Editing a nanobody against a folate enzyme

The target is 5-formyltetrahydrofolate cyclo-ligase from Gammaproteobacteria, an enzyme of folate metabolism. The sequence used here may be one domain of it.

Target: MNQDLHKLRTQLKARRALLSDQYIETASQKFSDNFWQMQFTKRAQRIAVYMPTRGEIDCQPIIDMAWMRKKRIFAPILRGKQINFAPLNPDSKLVLNRYNILEPVYSKCSLIKPRQLDIVIVPLLAFDSNLNRLGMGGGYYDRSFAFSKTNLHWRHPRLVGAAYSFQHVDSLQPTSWDVPLHCVITEKESVGSY

The binder is a nanobody, a single antibody domain that mostly grips through three loops, CDR1 to CDR3. Residues are numbered sequentially along each chain.

Starting nanobody: QVQLQESGGGLVQPGGSLRLSCAASGLTFDKYATGWFRQAPGKEREFVAMILSRSGYTDYADSVKGRFTISRDNGKNTVYLQMDSLKPEDTAVYYCAADYLEVDSRGIYSYKMSWGQGTQVTVSS

Co-folded model of the target and the binder:
Amino acid sequence: MNQDLHKLRTQLKARRALLSDQYIETASQKFSDNFWQMQFTKRAQRIAVYMPTRGEIDCQPIIDMAWMRKKRIFAPILRGKQINFAPLNPDSKLVLNRYNILEPVYSKCSLIKPRQLDIVIVPLLAFDSNLNRLGMGGGYYDRSFAFSKTNLHWRHPRLVGAAYSFQHVDSLQPTSWDVPLHCVITEKESVGSY
Amino acid sequence: QVQLQESGGGLVQPGGSLRLSCAASGLTFDKYATGWFRQAPGKEREFVAMILSRSGYTDYADSVKGRFTISRDNGKNTVYLQMDSLKPEDTAVYYCAADYLEVDSRGIYSYKMSWGQGTQVTVSS
Repeated sequence: MNQDLHKLRTQLKARRALLSDQYIETASQKFSDNFWQMQFTKRAQRIAVYMPTRGEIDCQPIIDMAWMRKKRIFAPILRGKQINFAPLNPDSKLVLNRYNILEPVYSKCSLIKPRQLDIVIVPLLAFDSNLNRLGMGGGYYDRSFAFSKTNLHWRHPRLVGAAYSFQHVDSLQPTSWDVPLHCVITEKESVGSY
Repeated sequence: QVQLQESGGGLVQPGGSLRLSCAASGLTFDKYATGWFRQAPGKEREFVAMILSRSGYTDYADSVKGRFTISRDNGKNTVYLQMDSLKPEDTAVYYCAADYLEVDSRGIYSYKMSWGQGTQVTVSS
């Protein structure tokens, strides 16, 4: 079981690393188009994105559209074992962190907690039709959003997986501490609850 | 500094065509979008069309889909807007714009939107 997940992670990372910049750019725009068609995005005001690493779907088209619609965008800041979120504005300054991922320059008083968000776009390596996901292995999203599992009447934020269609696999085994996704959106379609 | 220069505007009859050009200089970034906006008298500036630098992916405002075509000449660092089947409501100043992420010598990244000076398009009989 664990060796099978390791092989799957390795295969999907390798395929993602082979994507051309042109393919990533096109897929990222189509992902954004599909995201904004979802009914739950109409009233959402605080949206967290991720800043992409090698081969990931790029959230920049979502950021651009959110700013045009006067919605607030937040980017992740790693703090200890959890994620906080800093505002990302058109006038933001950004720097590379120790993982070579862009972070907005922020003040501590501007940070917000995960439960203050309406939507969180979550990177993943694989997903299945039951919305089980395979993440990068750090557990930051599961730890930071664990509260959503214990307060079912307060379904904010909605966790939206971002993926390419080729990351859709037949079956994954969830763990008891995995935080469920509301849906997964790809360059081709959306999968799961709306 | 990114500098954008539009050309190709003018007076044309309804149903006619024009081709706008936007020559860019100072674009040294791997990933950027170039596009066209327009502003009619007394109205806000509105999106018309855009093209992505790497993929060539294009997007259009609903009001111009099927009539306008954005394209790029890689060798001339120039973006074009072919405007066909022009209507009086297309009358506006057309602006070229570039949307990009710039890094300075200190390693600080900033979002930038650069604009040209605009070119007048008038559709009148």

In the starting model, CDR3 does much of the work. Binder Y109 pairs backbone to backbone with target L94 and lies against L94, L96 and L102. Y111 hydrogen-bonds to target Q60 and rests on Q60, W67 and L94, while S110 hydrogen-bonds to K93. CDR2 covers a helix around target E25 and Q29, with R54 reaching D21. CDR1 adds a salt bridge from K31 to target D58. Two spots look uneasy: binder D99 sits near target D64, acid beside acid, and binder K112 sits near target K93, base beside base.

Every structure and every shift in binding described here was computed, not measured at the bench. Each mutant is compared with the incumbent, the best design so far.

The first mutant carries S53L in CDR2 and S110V in CDR3. S53 only grazes target E25, while S110 holds its hydrogen bond to K93. The predicted effect on binding, judged against the starting design, is a large reduction, so the start remains the incumbent. The model finds no reliable pose, leaving no new contacts to read. One likely factor is that valine, having no polar group, cannot replace the serine's hydrogen bond, though the two mutations were not separated.

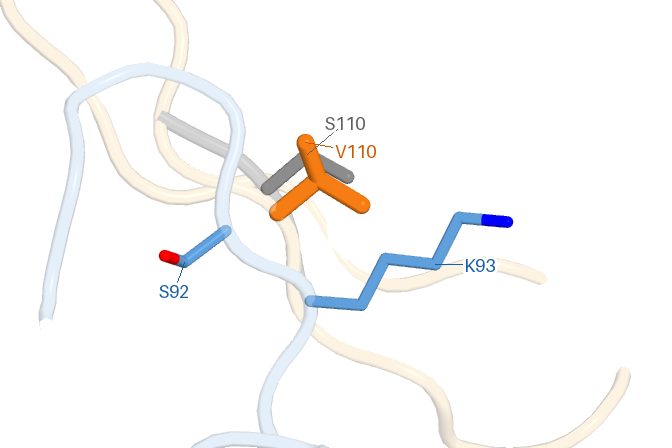
S110V in close-up, with the old side chain in gray, the new one in orange and target residues S92 and K93 in blue. Each close-up shows one of several predicted models, with close polar atoms joined by dashes; the description keeps to bonds found in a majority of the models.

Next come four mutations together: Y32F in CDR1, R54K in CDR2, and D99I and S110Q in CDR3. Y32 has no lasting contact, R54 forms the salt bridge with target D21, D99 faces D64, and S110 bonds to K93. Relative to the incumbent, the combination is predicted to favor complex formation, and it becomes the new incumbent. I99 now nestles against target D64, W67 and M68, and Q110 lies on K93 and hydrogen-bonds to the backbone of D91. The contacts of R54 and the K31 salt bridge disappear. Removing the clash of like charges at 99 probably helps, but the credit belongs to the set.

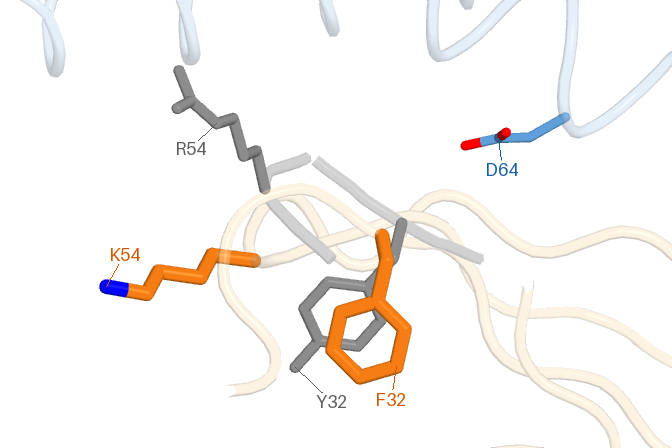
R54K and Y32F near target D64, with the old binder laid onto the new pose.

The third mutant combines T34A and G35E in CDR1 with I99D and I108L in CDR3. T34 and G35 both lightly touch target M68, I99 sits against D64, W67 and M68, and I108 covers K93. All told, this variant is predicted to bind the target far more weakly, and the incumbent stays. No trustworthy pose emerges. I99D restores an acid opposite target D64, and G35E brings a charge toward greasy M68; either could plausibly hurt, but the test cannot say which did.

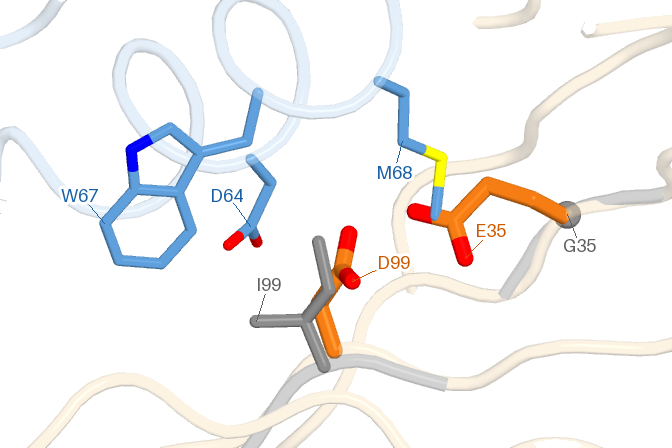
I99D and G35E laid onto the earlier design's pose, beside target D64, W67 and M68.

L52S is a single change in CDR2, where L52 rests against target Q29. Upon this mutation, the complex is predicted to form more readily, and the mutant becomes the incumbent. S52 makes only light contact with Q29, so the gain comes despite a smaller touch. Perhaps a small polar residue simply suits this polar neighbor better than a greasy one.

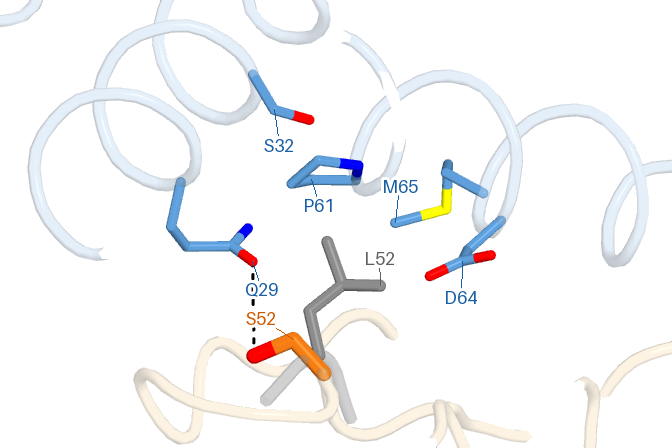
L52S near target Q29, S32, P61, D64 and M65.

Now G35H in CDR1 is paired with Y111P in CDR3. G35 brushes target M68. Y111 is far busier: it hydrogen-bonds to Q60, lies against Q60, W67, L88, P90 and L94, and pairs through its backbone with S92. Engineered into the incumbent, the pair is predicted to loosen binding severely, and the incumbent holds. The pose is lost. Proline has neither the aromatic ring nor the hydroxyl of tyrosine, a likely part of the problem, although G35H may share the blame.

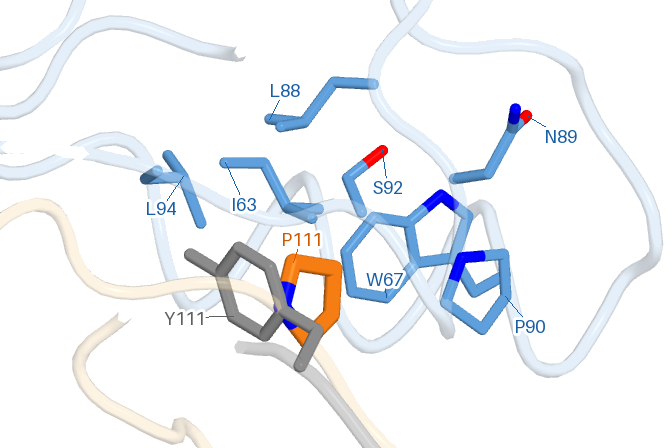
Y111P laid onto the earlier design's pose, among target I63, W67, L88, N89, P90, S92 and L94.

Y109G strips a CDR3 side chain that lies across target L94, L96 and L102, on a residue that also pairs with L94 through its backbone. The predicted effect on binding, judged against the incumbent, is neutral, and the incumbent stays. G109 keeps the backbone pairing. Elsewhere Q110 gains a hydrogen bond to the backbone of S92, and Y111 touches D91. These contacts may offset the lost side chain.

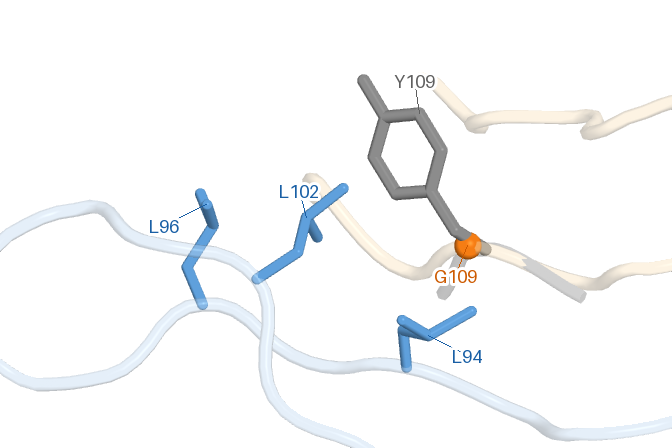
Y109G beside target L94, L96 and L102.

R106S changes a CDR3 residue with no lasting contact with the target. Relative to the incumbent, it is predicted to leave complex formation unaffected, and the incumbent stays. S106 makes no lasting contact either, which fits a position that sits off the interface.

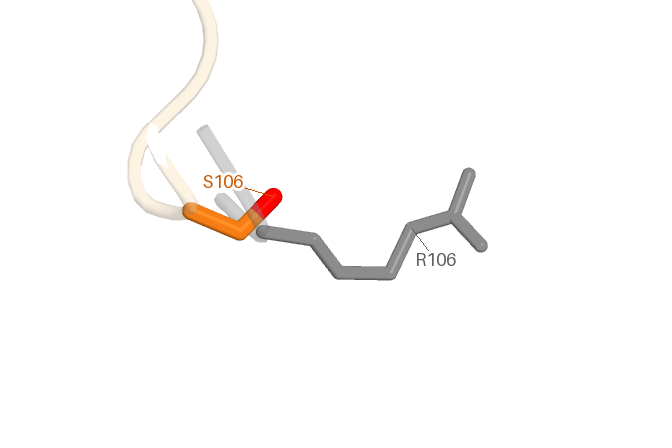
R106S, with no target residue close enough to be drawn.

The next mutant joins T34Y, Y57Q, Y109A and Y111E. T34 grazes target M68, Y57 lies on D33 and M65, Y109 covers the L94, L96 and L102 patch, and Y111 keeps its broad set of contacts centered on Q60 and W67. All told, this variant is predicted to bind the target far more weakly, and the incumbent stays. Again there is no dependable pose. Y111E swaps an aromatic ring for a charge among largely apolar neighbors, a plausible culprit among four.

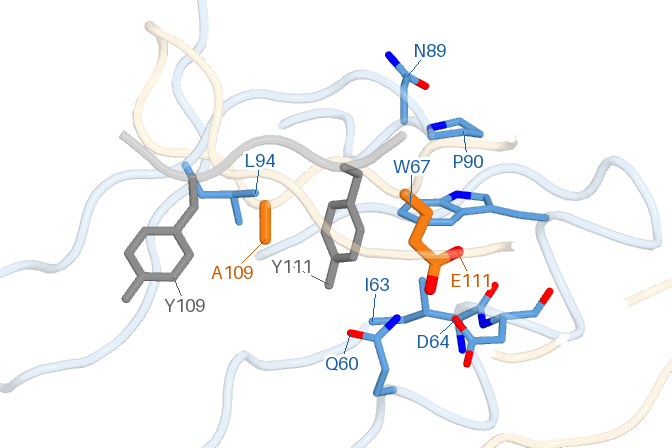
Y111E and Y109A laid onto the earlier design's pose, near target Q60, I63, D64, W67, N89, P90 and L94.

Y57S in CDR2 comes with Y100T in CDR3. Y57 rests on target D33 and M65; Y100 has no lasting contact. Upon these mutations, the complex is predicted to form more readily, and the mutant becomes the incumbent. S57 now hydrogen-bonds to D33, while T100 still touches nothing steadily. A small polar residue facing an acid is a reasonable explanation, but Y100T was never tested apart.

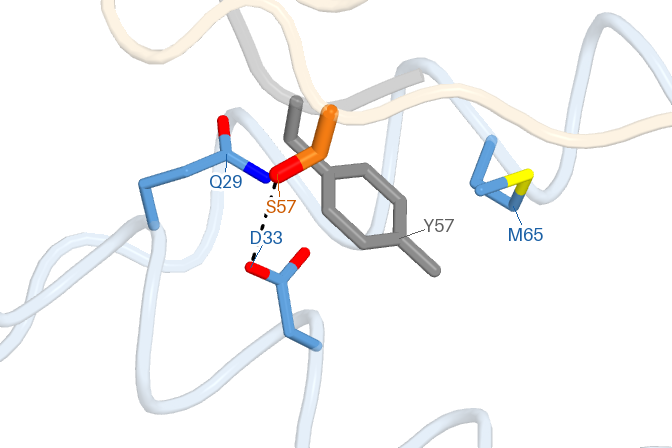
Y57S beside target Q29, D33 and M65.

S52Q returns to the CDR2 position where serine lightly meets target Q29. Engineered into the incumbent, glutamine is predicted to preserve binding, and the incumbent stays. Q52 lies on Q29 and P61 and hydrogen-bonds to the backbone of P61, while S55 gains a hydrogen bond to Q29. Why these extra contacts bring no gain is not clear from the model.

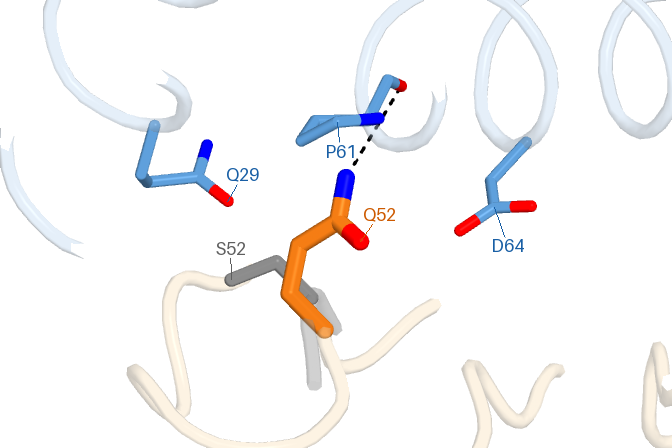
S52Q near target Q29, P61 and D64.

Four mutations follow: K54H and S57R in CDR2, L101F and Y111W in CDR3. K54 now has a salt bridge with target E25, S57 bonds to D33, L101 skims L94, and Y111 holds its usual place. The predicted effect on binding, judged against the incumbent, is a large reduction, and the incumbent stays. H54 keeps a hydrogen bond to E25 but not the salt bridge, R57 lies against D33, and F101 meets L102. W111 touches even more residues, adding M51 and I63, and keeps the Q60 bond, but loses the backbone pairing with S92. That loss may matter, though four changes are entangled.

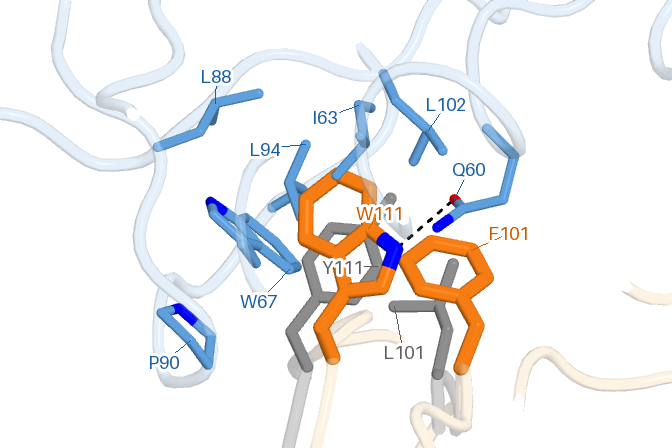
Y111W and L101F among target Q60, I63, W67, L88, P90, L94 and L102.

M113I alters a CDR3 residue that rests on target W67. Relative to the incumbent, it is predicted to disfavor complex formation, and the incumbent stays. I113 touches P90 instead of W67, and M50 gains contact with D64. Losing the methionine's contact with the tryptophan is the likely cost.

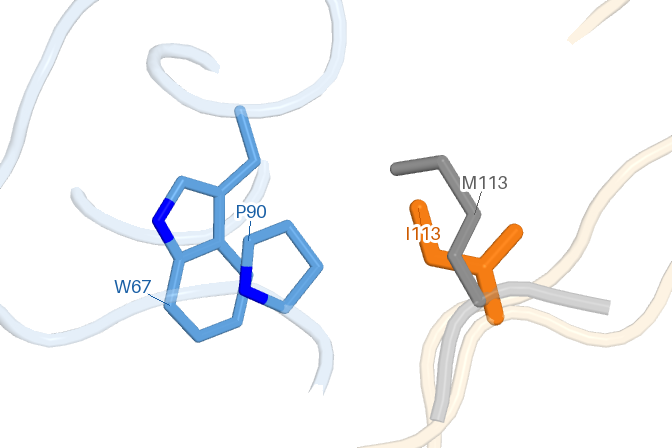
M113I beside target W67 and P90.

Another set of four takes in S52V and S55D in CDR2, and G107A and Y109W in CDR3. S52 lightly meets target Q29, S55 sits on Q29, G107 skims L94, and Y109 pairs with L94 while covering L94 and L102. All told, this variant is predicted to bind the target far more weakly, and the incumbent stays. V52 rests on Q29, D55 leaves Q29 and only grazes T26, and positions 107 and 109 keep their contacts. The visible loss is at 55, but it need not be the whole story.

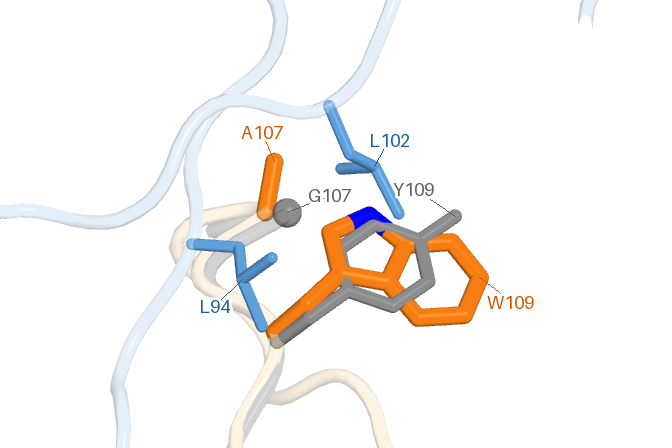
Y109W and G107A near target L94 and L102.

The next mutant has T34M in CDR1 with T100G, E102S and M113Y in CDR3. T34 skims target M68, T100 and E102 have no lasting contact, and M113 rests on W67. Upon these mutations, the complex is predicted to form less readily, and the incumbent stays. M34 still skims M68, and G100 and S102 remain clear of the target, but Y113 shifts to P90. I108 also loses K93, and K112 loses its backbone pairing with P90. As with M113I, the move from W67 to P90 may be costly.

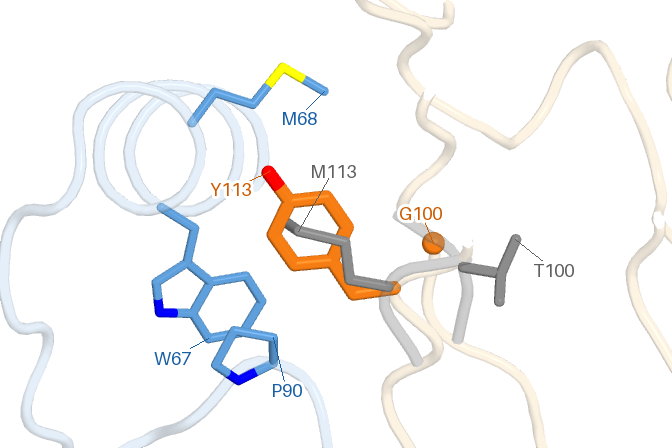
M113Y and T100G near target W67, M68 and P90.

S53W puts a large aromatic residue in CDR2, where S53 has no lasting contact with the target. Engineered into the incumbent, it is predicted to tighten binding, and it becomes the new incumbent. W53 makes no lasting contact itself. Elsewhere F32 reaches Q60, M50 reaches D64, and S55 hydrogen-bonds to Q29. The benefit may be indirect; the contacts do not show how the tryptophan brings it about.

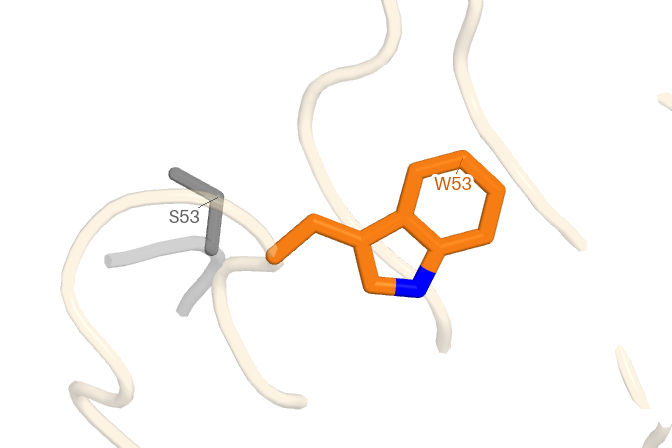
S53W, with no target residue close enough to be drawn.

That S53W mutant is the best design overall, predicted to bind far more strongly than the start. It carries Y32F, L52S, S53W, R54K, Y57S, D99I, Y100T and S110Q.

Final nanobody: QVQLQESGGGLVQPGGSLRLSCAASGLTFDKFATGWFRQAPGKEREFVAMISWKSGSTDYADSVKGRFTISRDNGKNTVYLQMDSLKPEDTAVYYCAAITLEVDSRGIYQYKMSWGQGTQVTVSS

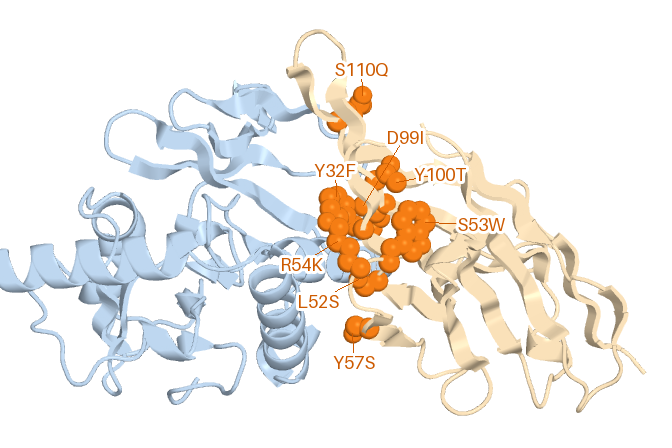
The whole final complex, with the target in pale blue, the binder in pale orange and the side chains that differ from the start as orange spheres.

What does this target want from a binder? The predictions favor a CDR3 that lies along target residues 88 to 94 and reaches the helix holding Q60, W67 and M68. Keep tyrosine at 111: proline, glutamate and tryptophan all appear in far weaker mutants, though always with other changes. At 109 the backbone pairing with L94 seems to matter more than the side chain, since glycine alone is tolerated. Position 99 faces D64, W67 and M68 and suits an apolar residue such as isoleucine; an acid there is best avoided. At 110, glutamine's polar reach to K93 and D91 looks useful. Methionine is the safest choice at 113.

In CDR2, favor small polar residues near the Q29 helix. Serine beats leucine at 52, and glutamine does no harm. Serine at 57 also looks good, though it arrived with Y100T. Serine at 55 contacts Q29, and aspartate there is a risk. Tryptophan at 53 helps for reasons the contacts leave open. In CDR1, T34 and G35 sit close to M68, and every mutant that changed either one was predicted to bind more weakly, always alongside other mutations, so leaving them alone is the cautious choice.